Replacing residues in an antibody Fv against a Frankia regulatory protein

The target was a regulatory protein from Frankia: MRVIPVNETLLTNVVAVSTATPDVDLDGKPKANRDGLPVHVVQVAVTYNGDASLLKVKVAGEPPKVSVGVPVALVGLTGTQWAMTDRHGISWSAREIRPLPAAPPPAAPPAGKN

The starting Fv, numbered sequentially along each chain, was: VH: QVQLVQSGAEVKKPGSSVKVSCKASGYTFTKSYINWVRQAPGQGLEWMGEIRPSDGDIYYNEKFKAKATITADKSTSTAYMELSSLRSEDTAVYYCARAGKGPGYRFAYWGQGTTVTVSS VL: DIQMTQSPSSLSASVGDRVTITCRASQDVYKYLNWYQQKPGKAPKLLIYYADKLQSGVPSRFSGSGSGTDFTFTISSLQPEDIATYFCQQTMTLSHTFGGGTKVEIK

Predicted starting complex, target first:
């Protein structure tokens, strides 16, 4: 399974820590997906089992209208594993990064073992 | 020092074809896109297409997709553009350009241009 | 395709004048906007990239500003060697569109 679906309902404290910026290649050229839609990146802080992580989440199409510090929903979050001879990682994508109302967190179920 | 050296001027008859070369030096050819730009006499610049030499991935301006064929030869560090079924409105200067590094995507290095004249 | 509307199409100014050229994109191009100078018979030369970054070796009298859809190129004090045609270019989309050009002449 190259593309791994994520159960985003288990993530808490899901907050944008950047605005949307174009995803770029090594020459600085803006990327598009296989359908020719522009790809953007939002840096998103998430928590799982008390561990905080910073994800670079890619989304194709219209750039999400997010501000720094805004809670978001990561709709259709997936991870794609990649590996090279001396490096490996996970590339994160979402179908949508949806800003949530300004009401106080949490927007997701409380962090806990389900 | 980065250099892009293009083939010499061409005079062609309508209906023929021409293949313009762009020889790159001073950098690793497979590490940057090569772009092609045309300029008809007295006119502005028109982007025609680009190629990524590492894998040959190509994207054309739709206007030129049926006219131009862009290729790259990694073994000679040379990009090519072939123009088919030449017509008088294909008379122009054709430039190759290399992308620069850093933020943005821009044409930092240019060949000297190749004049193609199509006349009966 | 994104359309780039460059204004004016030509201008005349005196040596020492401030020259301003504008470029408007039909869609948001973020900061993916470049400025080139072209003298007759020569290839274009990159002056400004990423809206406001000066290319190495380019005199500081040249500058750029803007983001999104509206961009400005400025020559703070026009010099005789600045007689040329200037082009903007967007590179946000897969089709890298040039503006129509601005011919700058000395009065």

All structures and effects on binding described here came from computational prediction, and none was measured in a laboratory.

Candidate 1. VH Tyr33Arg/Tyr105Gly was predicted to bind worse than the starting design. Both tyrosines, in CDR-H1 and CDR-H3, had rested against target Lys29, and VH Tyr33 also met target Asp27. The variant could not be placed reliably, but removing two rings and bringing a positive charge near a lysine were plausible costs.

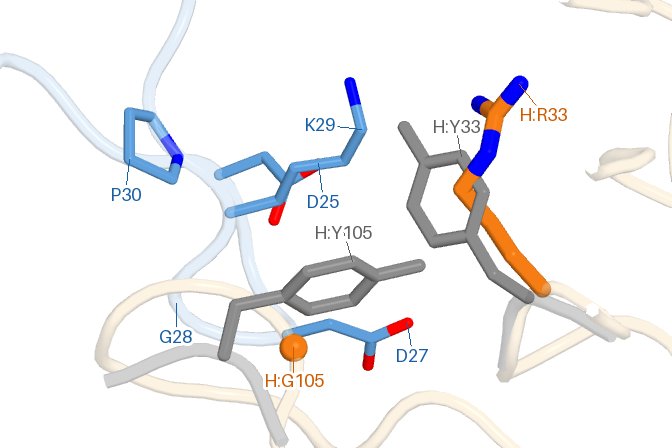
VH Tyr33Arg/Tyr105Gly is overlaid on the earlier pose beside target Asp27 and Lys29, with old side chains gray, new ones orange and target residues blue. In every panel, a dashed line is a polar contact in that particular model; only those that persist from model to model count as bonds in the text.

Candidate 2. VH Gly102Lys/Gly104His, in CDR-H3, was expected to hurt binding relative to the start. VH Gly102 had made no consistent contact, while VH Gly104 grazed target Asp27 and Gly28. No dependable complex emerged; the loop may have needed the small size or backbone freedom of glycine.

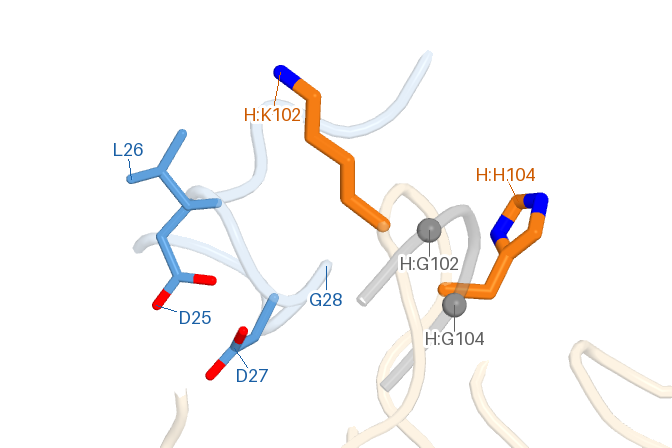
VH Gly102Lys/Gly104His is shown with target Asp25, Leu26, Asp27 and Gly28.

Candidate 3. VH Gly102Asn/Tyr105Arg was inferior to the start by the score. It replaced a CDR-H3 glycine that had no stable contact and swapped the ring against target Lys29 for a positive side chain. Charge repulsion was one possible explanation, although the new contacts were uncertain.

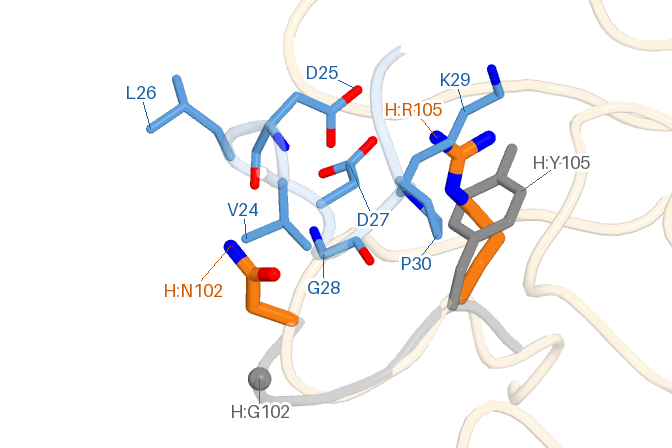
VH Gly102Asn/Tyr105Arg is overlaid on the earlier pose near target Val24 through Pro30.

Candidate 4. VH Gly100Tyr/VL Tyr32Phe was predicted to bind better than the start and became the running best. In CDR-L1, VL Phe32 kept the tyrosine's packing against target Pro22 and Pro30 and added target Val24. A ring without a hydroxyl may have suited this nonpolar patch. VH position 100, in CDR-H3, only brushed target Asp27 before and after, but neither replacement was tested alone.

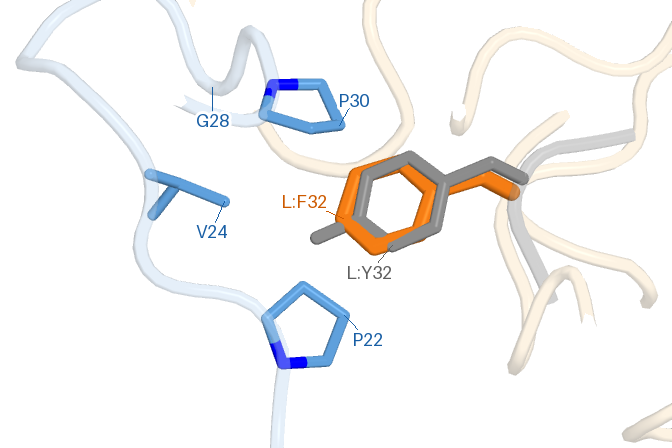
VL Tyr32Phe is shown with target Pro22, Val24, Gly28 and Pro30.

Candidate 5. VH Arg52Ile/Gly102Lys was expected to hurt binding greatly compared with the new running best. VH Arg52, in CDR-H2, had lightly touched target Asp25, and VH Gly102 now skimmed target Asp27 and Gly28. The variant's placement was unreliable, and such faint contacts did not explain so large a loss.

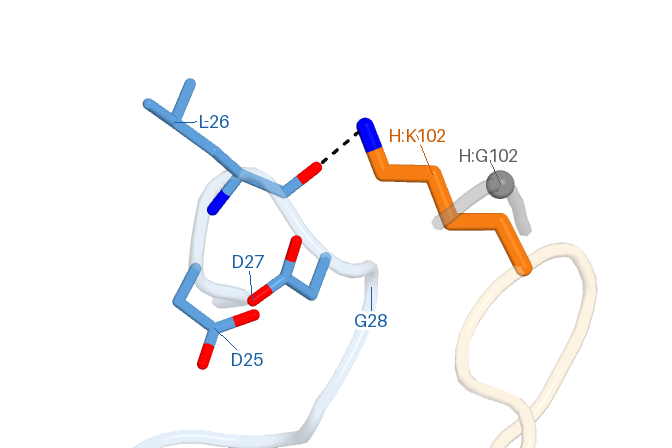
VH Gly102Lys appears beside target Asp25, Leu26, Asp27 and Gly28.

Candidate 6. By the score, VH Arg52Lys/Gly104Glu was far inferior to the running best. Lysine preserved the positive charge that had grazed target Asp25, whereas glutamate replaced a glycine just touching target Gly28. An acid near the target's aspartates might have been repelled, though there was no trustworthy structure to check.

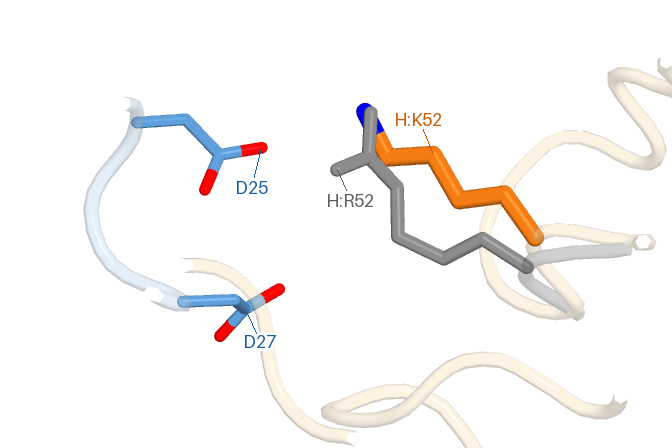
VH Arg52Lys is overlaid on the earlier pose beside target Asp25 and Asp27.

Candidate 7. VH Tyr105Gln/VL Tyr30Leu was predicted to bind much worse. VH Tyr105 had lain against target Lys29, while VL Tyr30, in CDR-L1, met target Pro22 and hydrogen-bonded to target His40. The new arrangement was unresolved, but a leucine side chain cannot form that bond, and glutamine lacks a broad aromatic face.

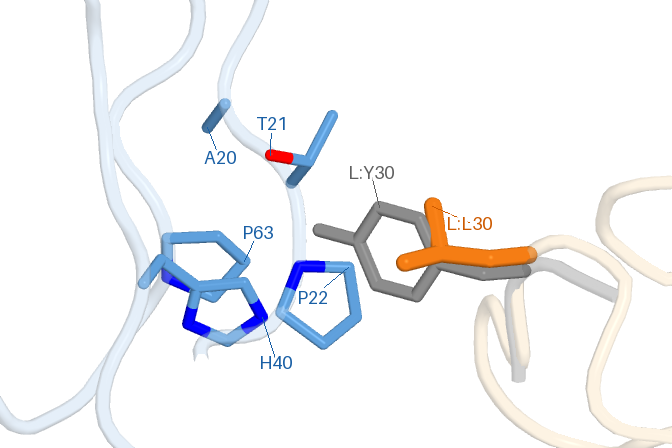
VL Tyr30Leu is overlaid on the earlier pose near target Ala20, Pro22 and His40.

Candidate 8. VH Glu50His/Tyr105Leu was expected to hurt considerably. Both original residues had engaged target Lys29, the CDR-H2 glutamate through a salt bridge and the tyrosine through packing. Lysine offers a charged tip and a hydrocarbon stem, and this candidate, which found no convincing placement, probably served both less well.

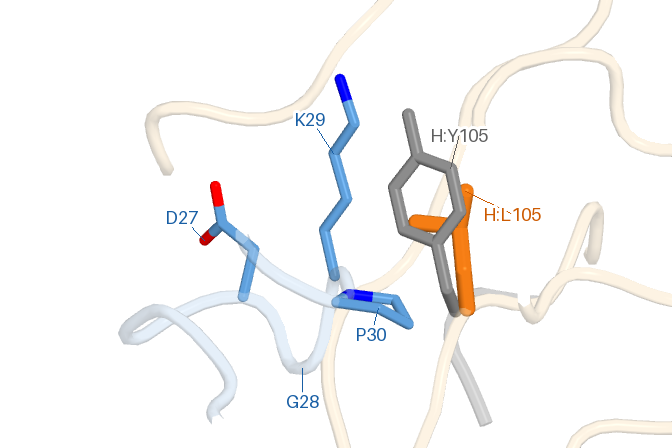
VH Tyr105Leu is overlaid on the earlier pose beside target Asp27 through Pro30.

Candidate 9. With VH Gly104Pro/Tyr105Thr, the Fv was predicted to bind far worse. The glycine had brushed target Gly28, and the tyrosine had leaned on target Lys29. New contacts could not be assigned, but proline may have distorted CDR-H3, and threonine offered less surface for packing.

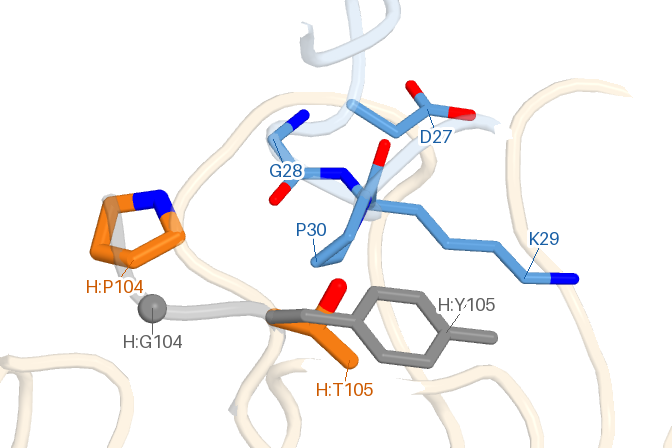
VH Gly104Pro/Tyr105Thr is overlaid on the earlier pose near target Gly28 and Lys29.

Candidate 10. VL Thr91Tyr/His96Tyr, in CDR-L3, was predicted to bind far better and became the running best. VL Thr91 had scarcely reached target Pro30, whereas the tyrosine packed against it. VL Tyr96 turned the histidine's glancing contact with target Lys29 into a hydrogen bond. The longer side chains apparently closed gaps at the interface. CDR-H3 also gained contacts with target Asp27: packing and a salt bridge from VH Lys101, and a backbone hydrogen bond from VH Gly102. The benefit may therefore have extended across both chains.

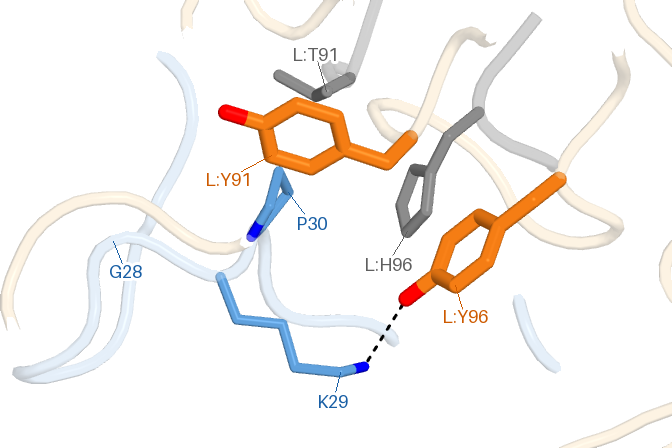
VL Thr91Tyr/His96Tyr is shown with target Gly28, Lys29 and Pro30.

Candidate 11. VH Tyr33Arg/VL Tyr91Ser was far inferior to that running best by the score. VH Arg33 retained packing against target Lys29 and formed salt bridges with target Asp25 and Asp27, while VH Tyr105 gained contact with target Gly28. However, VL Ser91 hardly reached target Pro30, and VH Lys101 and Gly102 lost their interactions with target Asp27. The new salt bridges seemingly could not repay those losses.

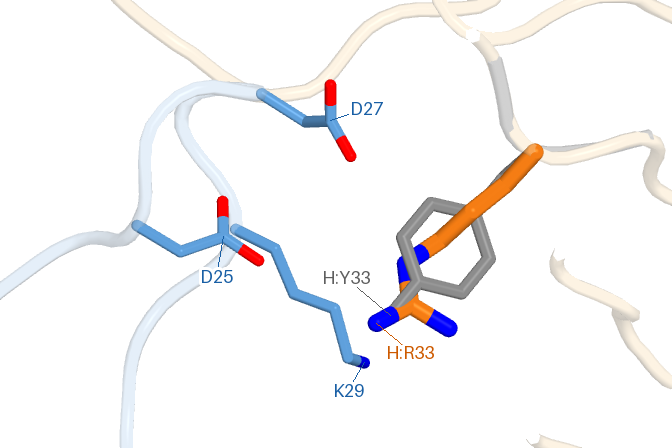
VH Tyr33Arg appears with target Asp25, Asp27 and Lys29, the old binder overlaid on the new pose.

Candidate 12. VL Tyr91Phe/Thr93Met was expected to hurt binding markedly. These CDR-L3 positions still packed against target Pro30 and Pro38, respectively, although VH Lys101 stopped packing against target Asp27. The missing hydroxyls or methionine's length may have mattered, but the contacts did not account for the size of the drop.

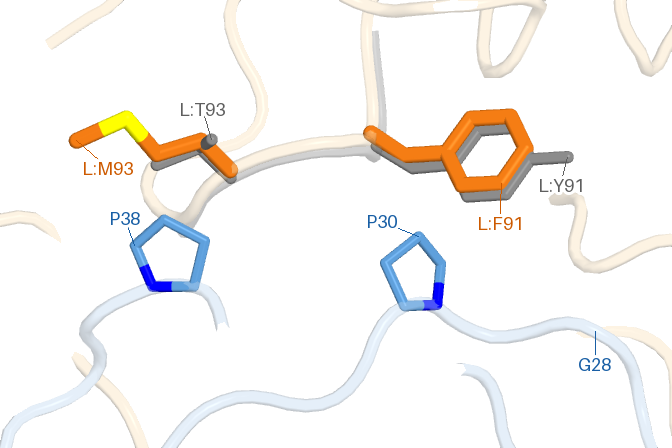
VL Tyr91Phe/Thr93Met is shown with target Gly28, Pro30 and Pro38.

Candidate 13. VH Pro103Arg/Gly104Arg was predicted to bind much worse. In the running best, VH Pro103 grazed target Asp27, and the backbone of VH Gly104 hydrogen-bonded to that residue's backbone. Bulky arginines may have prevented this close approach, though the variant's position on the target remained uncertain.

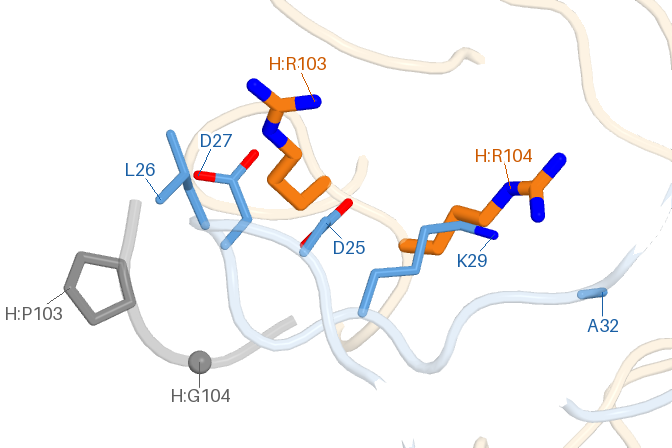
VH Pro103Arg/Gly104Arg is overlaid on the earlier pose near target Asp25, Asp27 and Lys29.

Candidate 14. VL Phe32Glu/Tyr91Leu was greatly inferior by the score. Both rings had covered target Pro30, with VL Phe32 also meeting target Pro22 and Val24. No reliable complex was obtained. Burying a charge against this nonpolar patch would probably have been costly, and leucine lacks the flat face that aromatic residues present to proline.

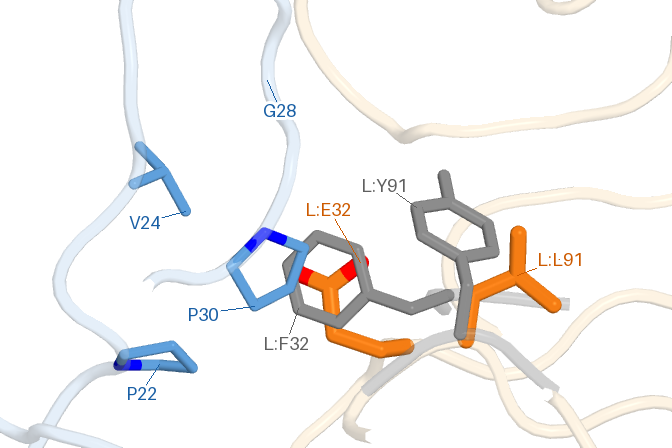
VL Phe32Glu/Tyr91Leu appears beside target Pro22, Val24, Gly28 and Pro30.

Candidate 15. VH Tyr33Arg/VL Tyr91Thr was expected to hurt substantially. The arginine kept contact with target Lys29 and formed a salt bridge with target Asp25, but the restored threonine only skimmed target Pro30. VH Glu50 and Tyr105 gained packing against target Lys29 and Gly28, respectively. Meanwhile, target Asp27 lost its salt bridge to VH Lys101 and its hydrogen bonds to the VH Gly102 and Gly104 backbones. As in candidate 11, the losses appeared to outweigh the gains.

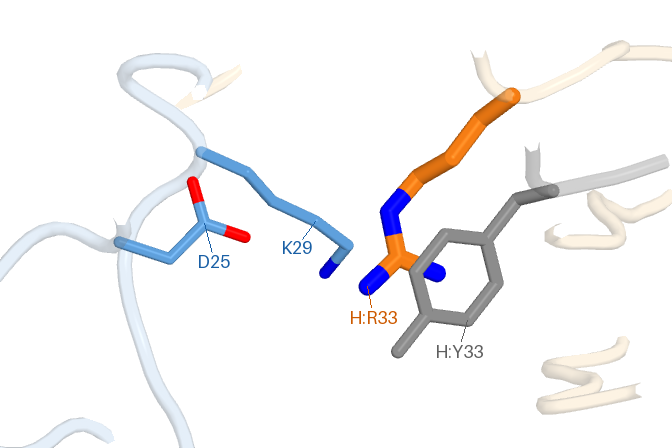
VH Tyr33Arg is shown with target Asp25 and Lys29.

Candidate 16. VH Pro103Lys/VL Leu94Tyr was expected to help and became the running best. In CDR-L3, the leucine had only brushed target Ala32 and Gly36; tyrosine packed against both and hydrogen-bonded to target Lys29. VH Tyr59, in CDR-H2, also gained a hydrogen bond to the backbone of target Asn33. VH position 103 stayed in marginal contact with target Asp27, so the contacts pointed toward VL Tyr94, although its contribution was not isolated.

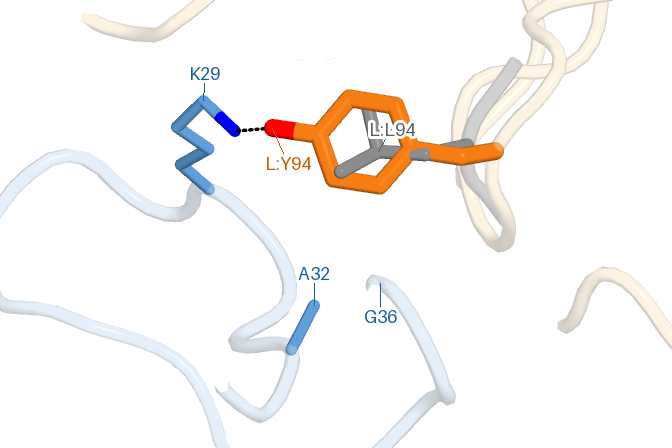
VL Leu94Tyr appears beside target Lys29, Ala32 and Gly36.

Candidate 17. VH Gly102Met/VL Tyr96Leu was predicted to bind far worse than the running best. Leucine removed the hydroxyl available for bonding to target Lys29, and methionine added bulk where glycine had grazed target Asp27. Either could have contributed, and the modelled complex was too uncertain to say more.

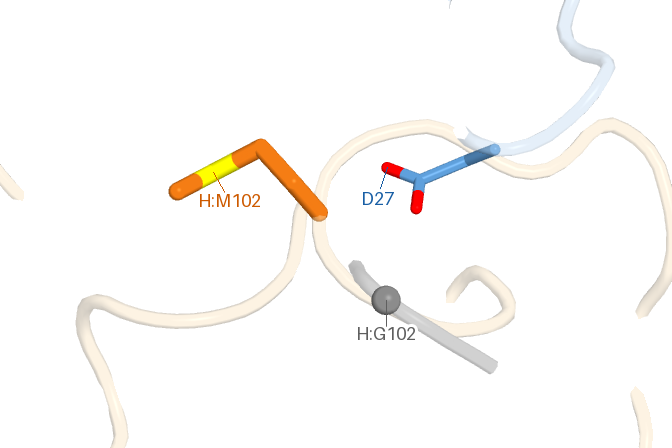
VH Gly102Met is overlaid on the earlier pose beside target Asp27.

The overall best was candidate 16, carrying VH Gly100Tyr/Pro103Lys and VL Tyr32Phe/Thr91Tyr/Leu94Tyr/His96Tyr. It had a confidently modelled interface and was predicted to bind far better than the start. Its sequence was: VH: QVQLVQSGAEVKKPGSSVKVSCKASGYTFTKSYINWVRQAPGQGLEWMGEIRPSDGDIYYNEKFKAKATITADKSTSTAYMELSSLRSEDTAVYYCARAYKGKGYRFAYWGQGTTVTVSS VL: DIQMTQSPSSLSASVGDRVTITCRASQDVYKFLNWYQQKPGKAPKLLIYYADKLQSGVPSRFSGSGSGTDFTFTISSLQPEDIATYFCQQYMTYSYTFGGGTKVEIK

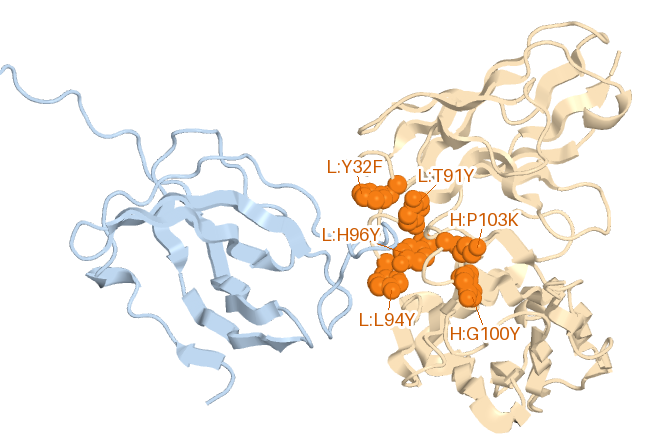
The final complex shows the target in pale blue, the binder in pale orange and side chains differing from the start as orange spheres.

The predictions favored surrounding target Lys29 with an acid at VH 50, packing tyrosines at VH 33 and 105, and hydrogen-bonding tyrosines at VL 94 and 96. The target's nonpolar patch of Pro22, Val24 and Pro30 suited aromatic or hydrophobic partners: VL Tyr30, Phe32, Tyr91 and Met92. Around these, VL Tyr30 bonded to target His40, VH Tyr59 bonded to the backbone of target Asn33, VL Thr93 met target Pro38, and VH Lys101 lay against target Asp27.

The predictions disfavored candidates that replaced VH Gly102 or Gly104, exchanged interface rings for smaller or charged side chains, altered VH Arg52, or paired VL Phe91 with Met93. Because replacements came in pairs, preferences at single positions remained inferences. Overall, the favored binder kept those CDR-H3 glycines and filled loose CDR-L3 contacts with tyrosines able to pack and hydrogen-bond.